Changing a nanobody against a bacterial ATPase domain

A glutamate stands on one helix of this target between a valine and an isoleucine, a negative charge in the middle of a hydrophobic strip. The target is a histidine kinase/HSP90-like ATPase domain-containing protein from unclassified Candidatus Riflebacteria, possibly just one domain of it. All structures and outcomes here are computed predictions, with no binding measured.

Target sequence: MDSHIQDMRKDELSLHMRIPADRCYLANALMTLDGICEHFSVEESSRDRIKVALETALIGSIELSYLKAQGLFDLKFSVFKDKLQITVEDFMLNDQIALIESPTVEQVREKLDPVLGLSDNFVFLKESGRNSCYSMQFNLAVVE

Starting nanobody: EVQLVESGGGLVQAGGSLRLSCVASGISLGNDIMAWYRQPPGNERDWVATIKGSLTFYADSVKGRFTVSRDNAKNTLYLQMNSLEPEDTATYYCWDVYPNIWGQGTLVTVSS

Co-folded model of the target and the binder:
């Protein structure tokens, strides 16, 4: 009875949140990440690396595109098979404000280059200056 | 006016050491996320190291050889480069992630 539950038990998570693309709300994303890392007993240095990667990605995106809080981040946190995946998608709130100059794809890539270095795997799902989607993945080091 | 100015580059033989400085003015470095990048001749900029507060992170190619540090009293970011290899030849830039300010770069040439 309990062995079947333990064998099929999946320490998994799927959490989706949407926040304004504004520095004031980065704390919400980082606190969510802290809670996830605490729940899965992620080792402190691994947690620090993941947090710096996420903060760098979100600040970089805000600095390039959303200085006036006119967009959203759509964040998905997934834990499966001892991996944490964070998918980030940015959006314009209102297409009638398209007068905001879009960054180039190269500018976006340049901002994300440290994130690639901090991640165990990194994938662009949609590469666009105005609306980009990418996923960063981390092998979790846990404390028993 | 916010400015970052790199210095300390030069010619060094393989196996040698060099320390780069990045002096900030118009902002306090504090706990800012900052990074070192390098641009080898004819190539794209490559990430080298990141610092936030006391946390440091390095590209695999430099891990164990380079150390990033910060002196808040001098408002200066450092990159200590040891065991230099010809592949480390590049113009080195410091970068403050917010407010997205780059320095002008300092050239490091490593000869065999």

Numbering runs sequentially along each chain rather than by an antibody scheme. That glutamate, Glu55, pairs with the binder's Lys52. The nanobody's three CDR loops meet this helix, while its framework covers the target from Glu110 to Gly117. Each step changes the template, meaning the best design so far, and is compared with it.

What do K52V and F57L do in CDR2? Lys52 forms the salt bridge and touches target Val52, while Phe57 rests on target Arg49, Val52 and Leu118. The variant ranks far worse, with no reliable binding pose. Losing a charge pair and an aromatic face could each contribute.

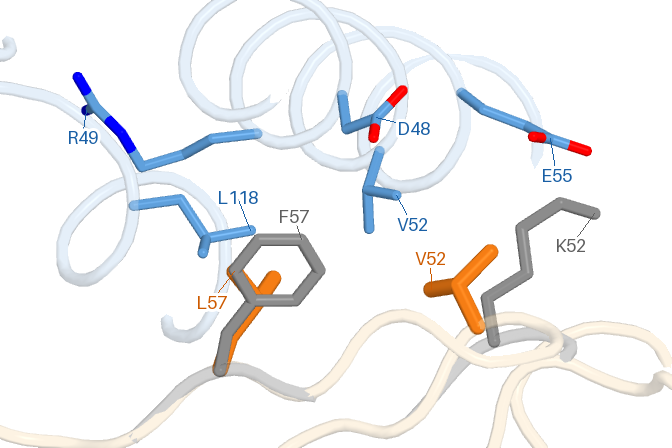
K52V and F57L on the template's pose near target Arg49, Val52, Glu55 and Leu118, with old side chains gray, new ones orange and target residues blue. These views use one predicted model apiece and draw its polar contacts as dashes; the text goes by what most predictions agree on, which may be fewer bonds.

What about I33L and F57Y? Ile33 in CDR1 touches target Glu55, and Phe57 lies against Arg49, Val52 and Leu118. This step ranks better and becomes the template. Leu33 and Tyr57 keep those contacts, and Tyr57 adds a hydrogen bond to the backbone of Arg49. Elsewhere, binder Tyr98 trades packing against target Arg23 for packing and a hydrogen bond with Glu55, and binder Asp46 comes near the like-charged target Asp113. The added hydrogen bonds may explain the gain, though neither change is tested alone.

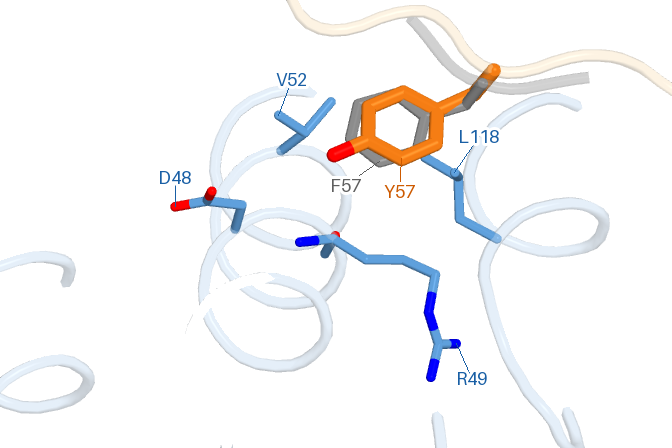
F57Y beside target Asp48, Arg49, Val52 and Leu118.

How do V97I and N100D fare in CDR3? Val97 touches target Ile59, and Asn100 hydrogen-bonds to target Glu63 and Lys111. The pair scores below the template. Ile97 adds contact with target Thr56, while Asp100 forms a salt bridge with Lys111 but sits beside the negative Glu63. Binder Tyr98 shifts from Glu55 back toward Arg23, and binder Tyr37 loses its packing against target Glu110. These losses may outweigh the gains.

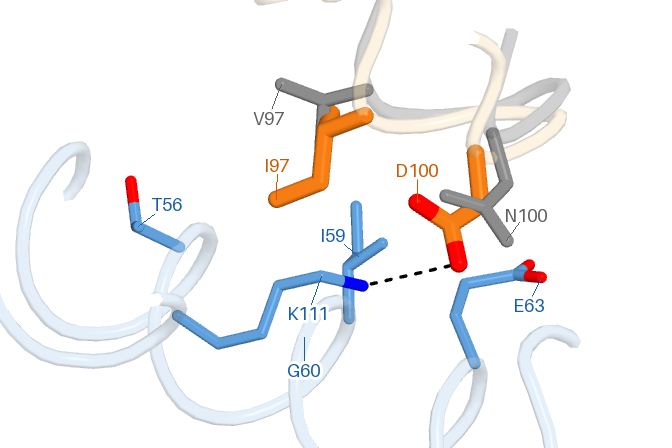
V97I and N100D with target Thr56, Ile59, Glu63 and Lys111.

What happens with L29I and D32S? Neither CDR1 residue has a steady contact with the target. The step is predicted to be neutral, and the template stays. The replacements make no steady contact either, which probably explains the indifference.

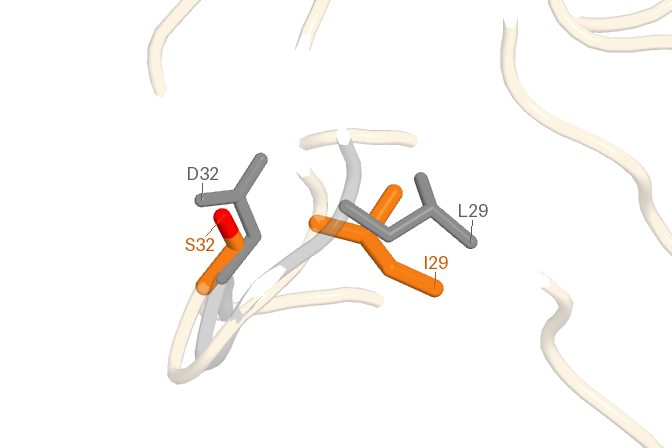
L29I and D32S, with no target residue near enough to draw.

Where do Y98Q and N100T lead? Tyr98 lies against target Glu55 and Ile59, hydrogen-bonding to Glu55 and, through its backbone, to Arg23. Asn100 bonds to target Glu63 and Lys111. The design scores far below the template and cannot be placed with confidence. Glutamine can form hydrogen bonds but may miss the ring's packing, and threonine may not reach both of asparagine's partners.

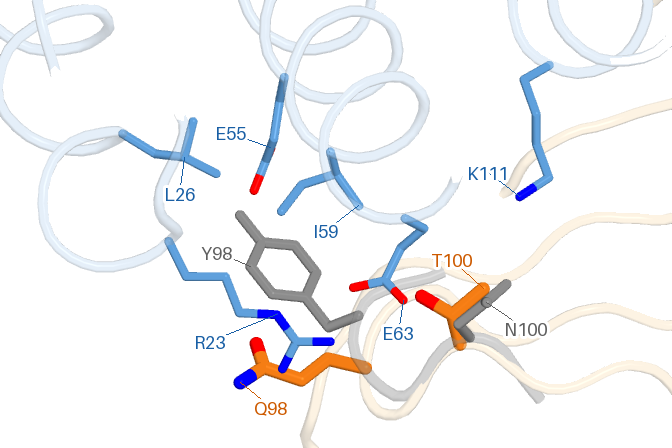
Y98Q and N100T on the template's pose, near target Arg23, Glu55, Ile59, Glu63 and Lys111.

What comes of Y57L and P99L? Tyr57 bonds to the backbone of target Arg49 and covers Val52 and Leu118, whereas Pro99 in CDR3 only grazes target Arg23. The pair is predicted to be strongly deleterious, leaving the pose uncertain. Leucine at 57 offers neither ring nor hydroxyl, a plausible cause, although Leu99 may contribute.

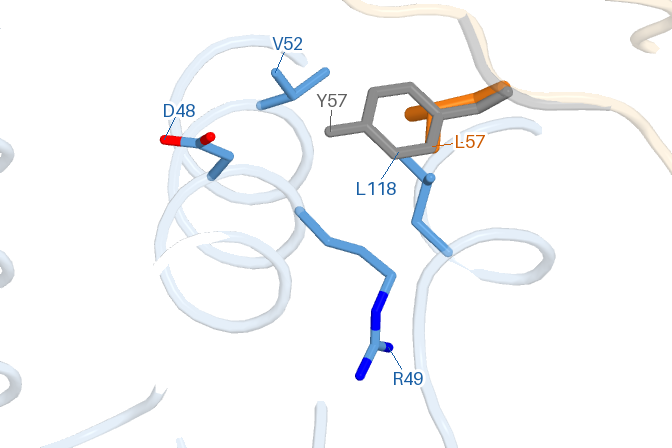
Y57L on the template's pose, beside target Arg49, Val52 and Leu118.

How does the binder take L55N and N100Q? Leu55 in CDR2 rests against target Asp48, and Asn100 links target Glu63 and Lys111. The variant ranks far worse, and no dependable complex emerges. Asparagine lacks leucine's shape and nonpolar surface, while glutamine's extra carbon may carry its amide past the partners.

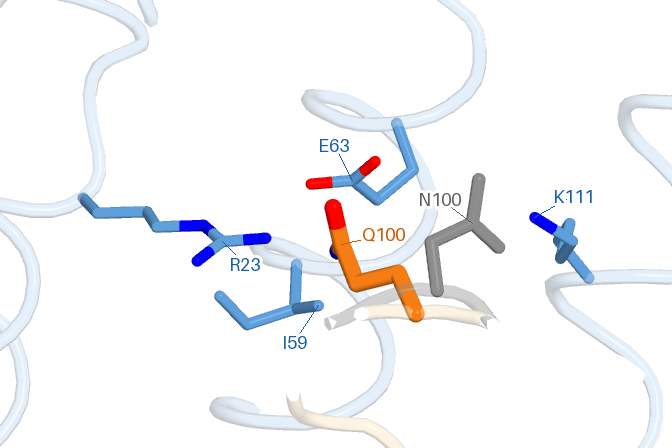
N100Q on the template's pose, near target Glu63 and Lys111.

What follows from L55Y and V97P? Leu55 contacts target Asp48, and Val97 contacts target Ile59. The result scores far below the template, without a settled pose. Tyrosine may not fit the space leucine fills, and proline, which restricts the backbone, may reshape CDR3.

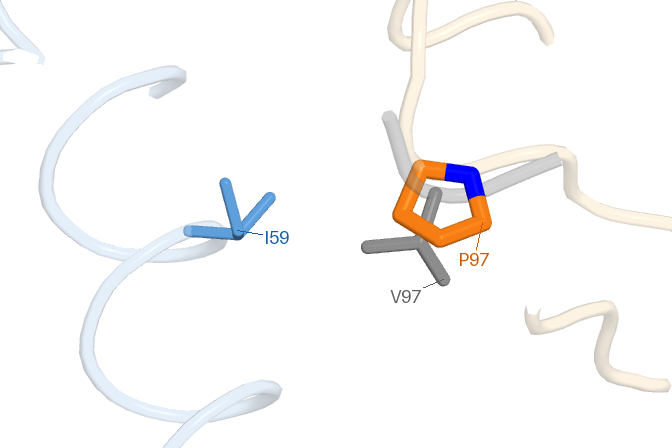
V97P on the template's pose, next to target Ile59.

And Y98L with P99A? Tyr98 engages target Arg23, Glu55 and Ile59, while Pro99 brushes Arg23. This step ranks far worse, and its placement is unreliable. Leucine supplies neither a flat ring nor a side-chain hydrogen bond to Glu55, which may matter more than the proline's faint contact.

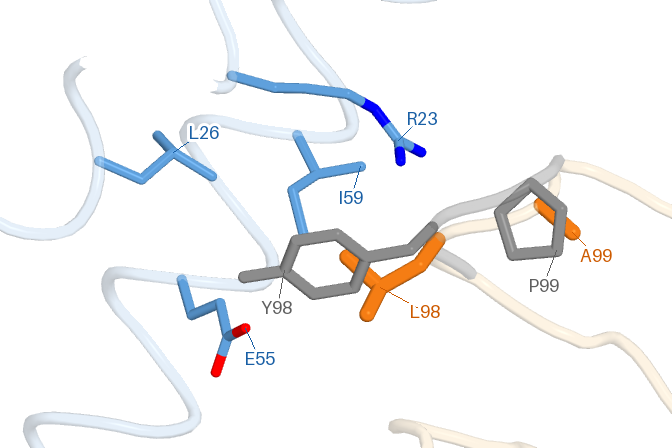
Y98L and P99A with target Arg23, Leu26, Glu55 and Ile59.

What is the effect of T50N and L55V in CDR2? Thr50 lightly touches target Val52 and Pro114, and Leu55 leans on target Asp48. The pair is predicted to be strongly deleterious, with no clear binding position. Valine may not reproduce leucine's fit, or asparagine may sit poorly beside two nonpolar target residues.

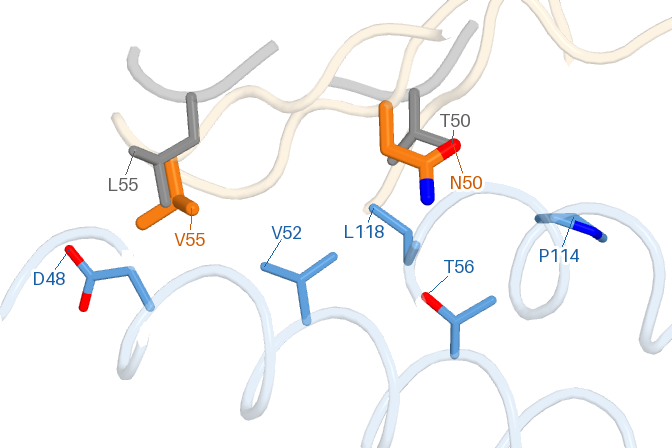
T50N and L55V with target Asp48, Val52 and Pro114.

What do V97I and P99S bring? Val97 sits against target Ile59, and Pro99 hardly meets target Arg23. The variant scores far above the template and replaces it. Ile97 reaches both Thr56 and Ile59, while Ser99 still only skims Arg23. Isoleucine's extra carbon may improve the fit, but it makes the same contacts in the lower-ranked pairing with N100D. Serine may therefore help by relaxing the loop, something its contacts do not show.

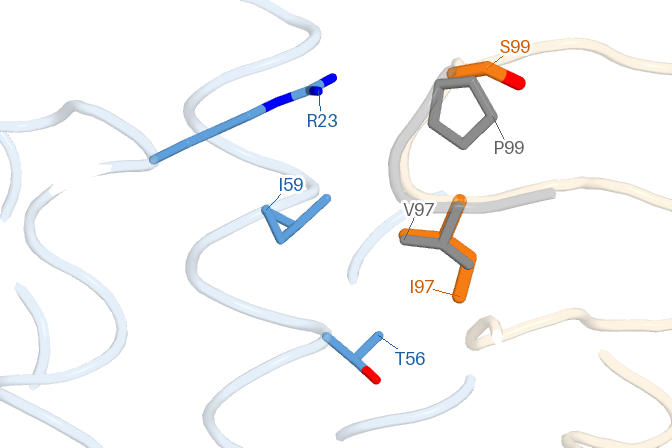
V97I and P99S with target Arg23, Thr56 and Ile59.

How do I97Y and Y98G compare? Ile97 lies on target Thr56 and Ile59, and Tyr98 now spans target Arg23, Leu26, Glu55 and Ile59. The design ranks far worse and has no trustworthy pose. Glycine removes that broad side-chain contact, and a tyrosine one position earlier apparently cannot stand in for it.

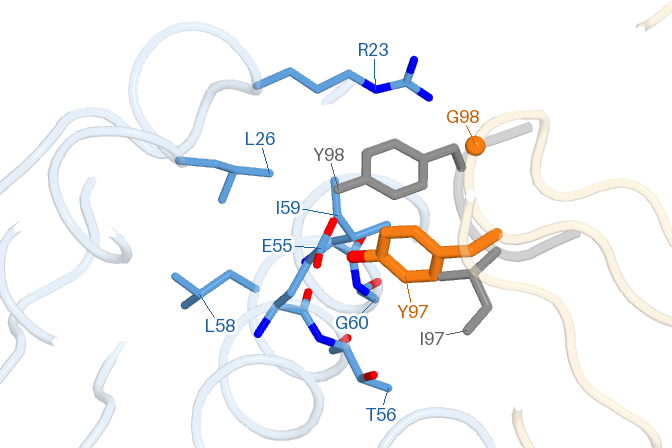
I97Y and Y98G on the template's pose, near target Arg23, Leu26, Glu55, Thr56 and Ile59.

What about S28N and N100D? Ser28 in CDR1 makes no lasting contact, while Asn100 touches target Glu63 and hydrogen-bonds to Lys111. The variant ranks about level with the template, which is kept. Asn28 stays out of the interface, and Asp100 gains a salt bridge with Lys111 that may be offset by repulsion from Glu63.

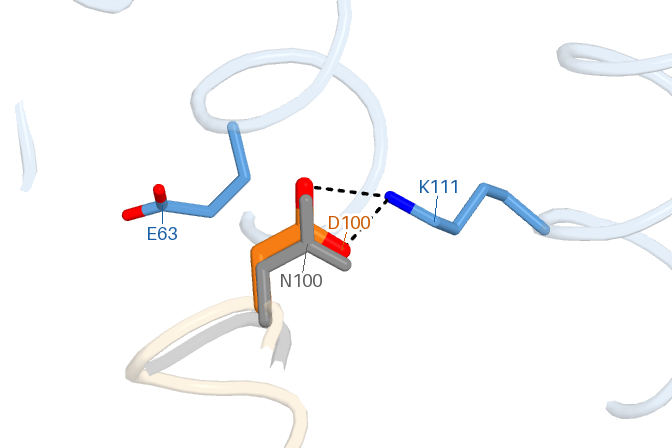
N100D with target Glu63 and Lys111.

What do Y57N and N100Q do together? Tyr57 covers target Arg49, Val52 and Leu118, and Asn100 meets target Glu63 and Lys111. The step scores far below the template, and the binder's position is left in doubt. Asparagine is probably too small and polar to replace the ring, though Gln100, present in an earlier large drop, may share the blame.

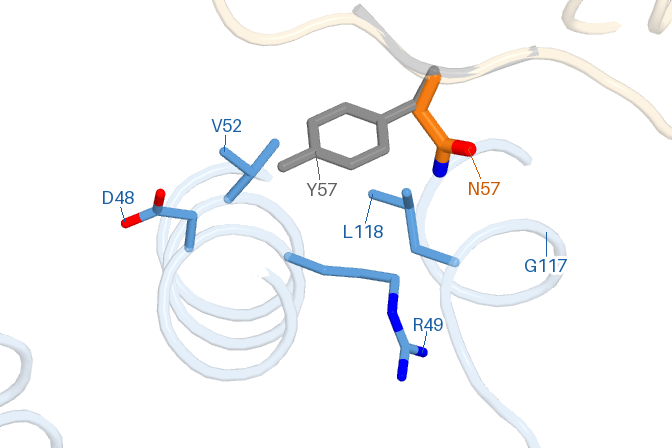
Y57N on the template's pose, beside target Arg49, Val52 and Leu118.

Where do L33S and N100K take the design? Leu33 rests on target Glu55 and Thr56, and Asn100 bonds to target Lys111 beside Glu63. The changes are predicted to be strongly deleterious, and no firm pose results. Serine may leave a gap against the helix, while lysine, though it could pair with Glu63, brings a like charge toward Lys111.

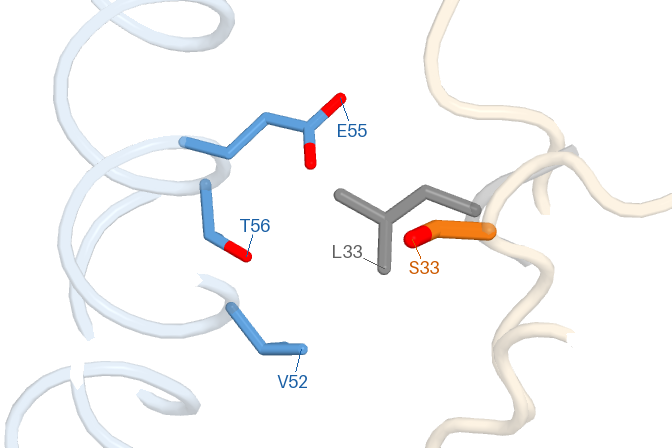
L33S on the template's pose, near target Val52, Glu55 and Thr56.

How do L55M and Y57R fare? Leu55 touches target Asp48, and Tyr57 lies over target Arg49, Val52 and Leu118. The pair ranks far worse, with an uncertain placement. Arginine would put a positive charge beside Arg49 and over a nonpolar patch, a likelier cause than the milder change to methionine.

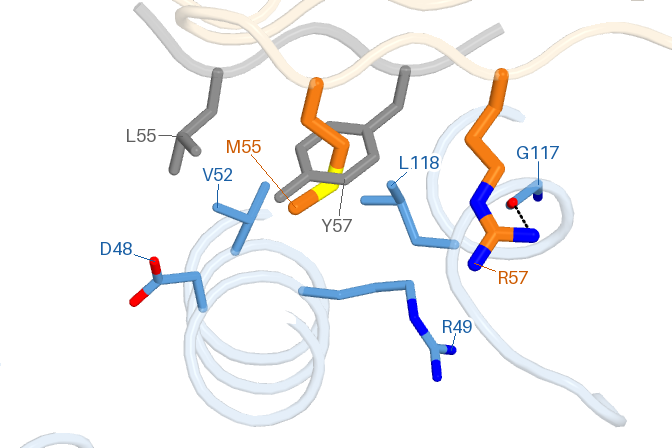
L55M and Y57R with target Asp48, Arg49, Val52 and Leu118.

What happens with L33F and Y57W? Leu33 contacts target Glu55 and Thr56, and Tyr57 hydrogen-bonds to the backbone of target Arg49. The variant scores far below the template and finds no convincing pose. Both larger side chains may crowd the interface, and tryptophan, although aromatic, lacks tyrosine's hydroxyl.

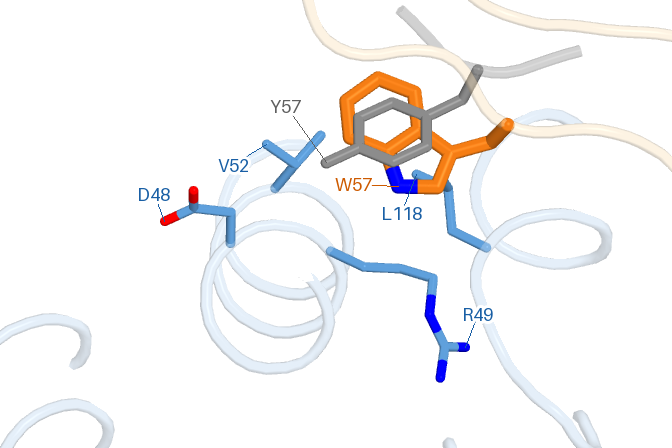
Y57W beside target Asp48, Arg49, Val52 and Leu118.

What comes of S28T and N100D? Ser28 has no regular partner on the target, and Asn100 sits by target Glu63 and Lys111. The step is predicted to be neutral, so the template stands. Thr28 finds no steady partner either, and Asp100 again pairs with Lys111 close to Glu63, where attraction and repulsion plausibly cancel.

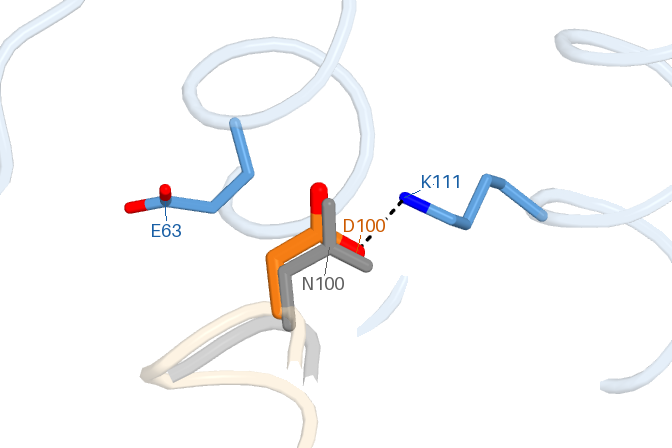
N100D beside target Glu63 and Lys111.

The best design overall carries I33L, F57Y, V97I and P99S. It ranks far better than the starting nanobody, and its interface is predicted with confidence.

Final sequence: EVQLVESGGGLVQAGGSLRLSCVASGISLGNDLMAWYRQPPGNERDWVATIKGSLTYYADSVKGRFTVSRDNAKNTLYLQMNSLEPEDTATYYCWDIYSNIWGQGTLVTVSS

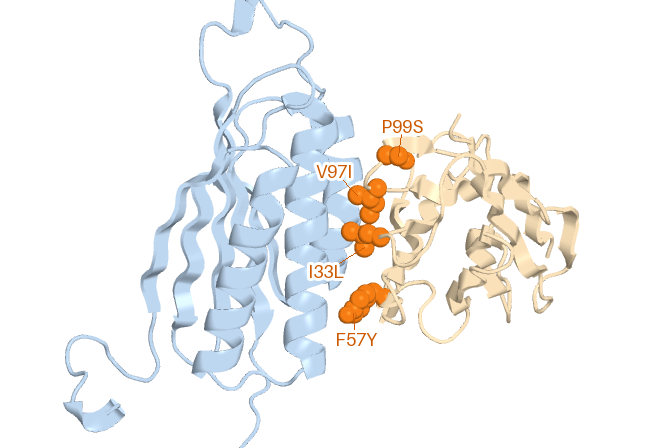
The final complex, with the target pale blue, the binder pale orange and the side chains that differ from the start as orange spheres.

What does this target want from a binder? Because the changes come in pairs, the role of each position is an inference. The predictions favor tyrosines at binder positions 57 and 98, each combining a ring for packing with a hydroxyl for hydrogen bonding. Tyr57 covers target Val52 and Leu118 and bonds to the backbone of Arg49, while Tyr98 spans target Arg23, Leu26 and Ile59 and bonds to Glu55. Around them, the favored design keeps Lys52 to pair with target Glu55 and uses medium-sized aliphatic side chains: Leu33 on target Glu55 and Thr56, Leu55 on Asp48, and Ile97 on Thr56 and Ile59, together with serine at 99.

Position 100 suits a short polar residue between target Glu63 and Lys111, with aspartate about equal to asparagine once Ile97 and Ser99 are present. Framework residues Tyr37, Arg45 and Trp47, with Trp95 in CDR3, cover the target from Glu110 to Gly117, but no step tests them. Positions 28, 29 and 32 tolerate the changes tried, without gain. The predictions argue against removing either tyrosine or Lys52, replacing Leu55, making position 33 much larger or smaller, putting proline or tyrosine at 97, and placing threonine, glutamine or lysine at 100.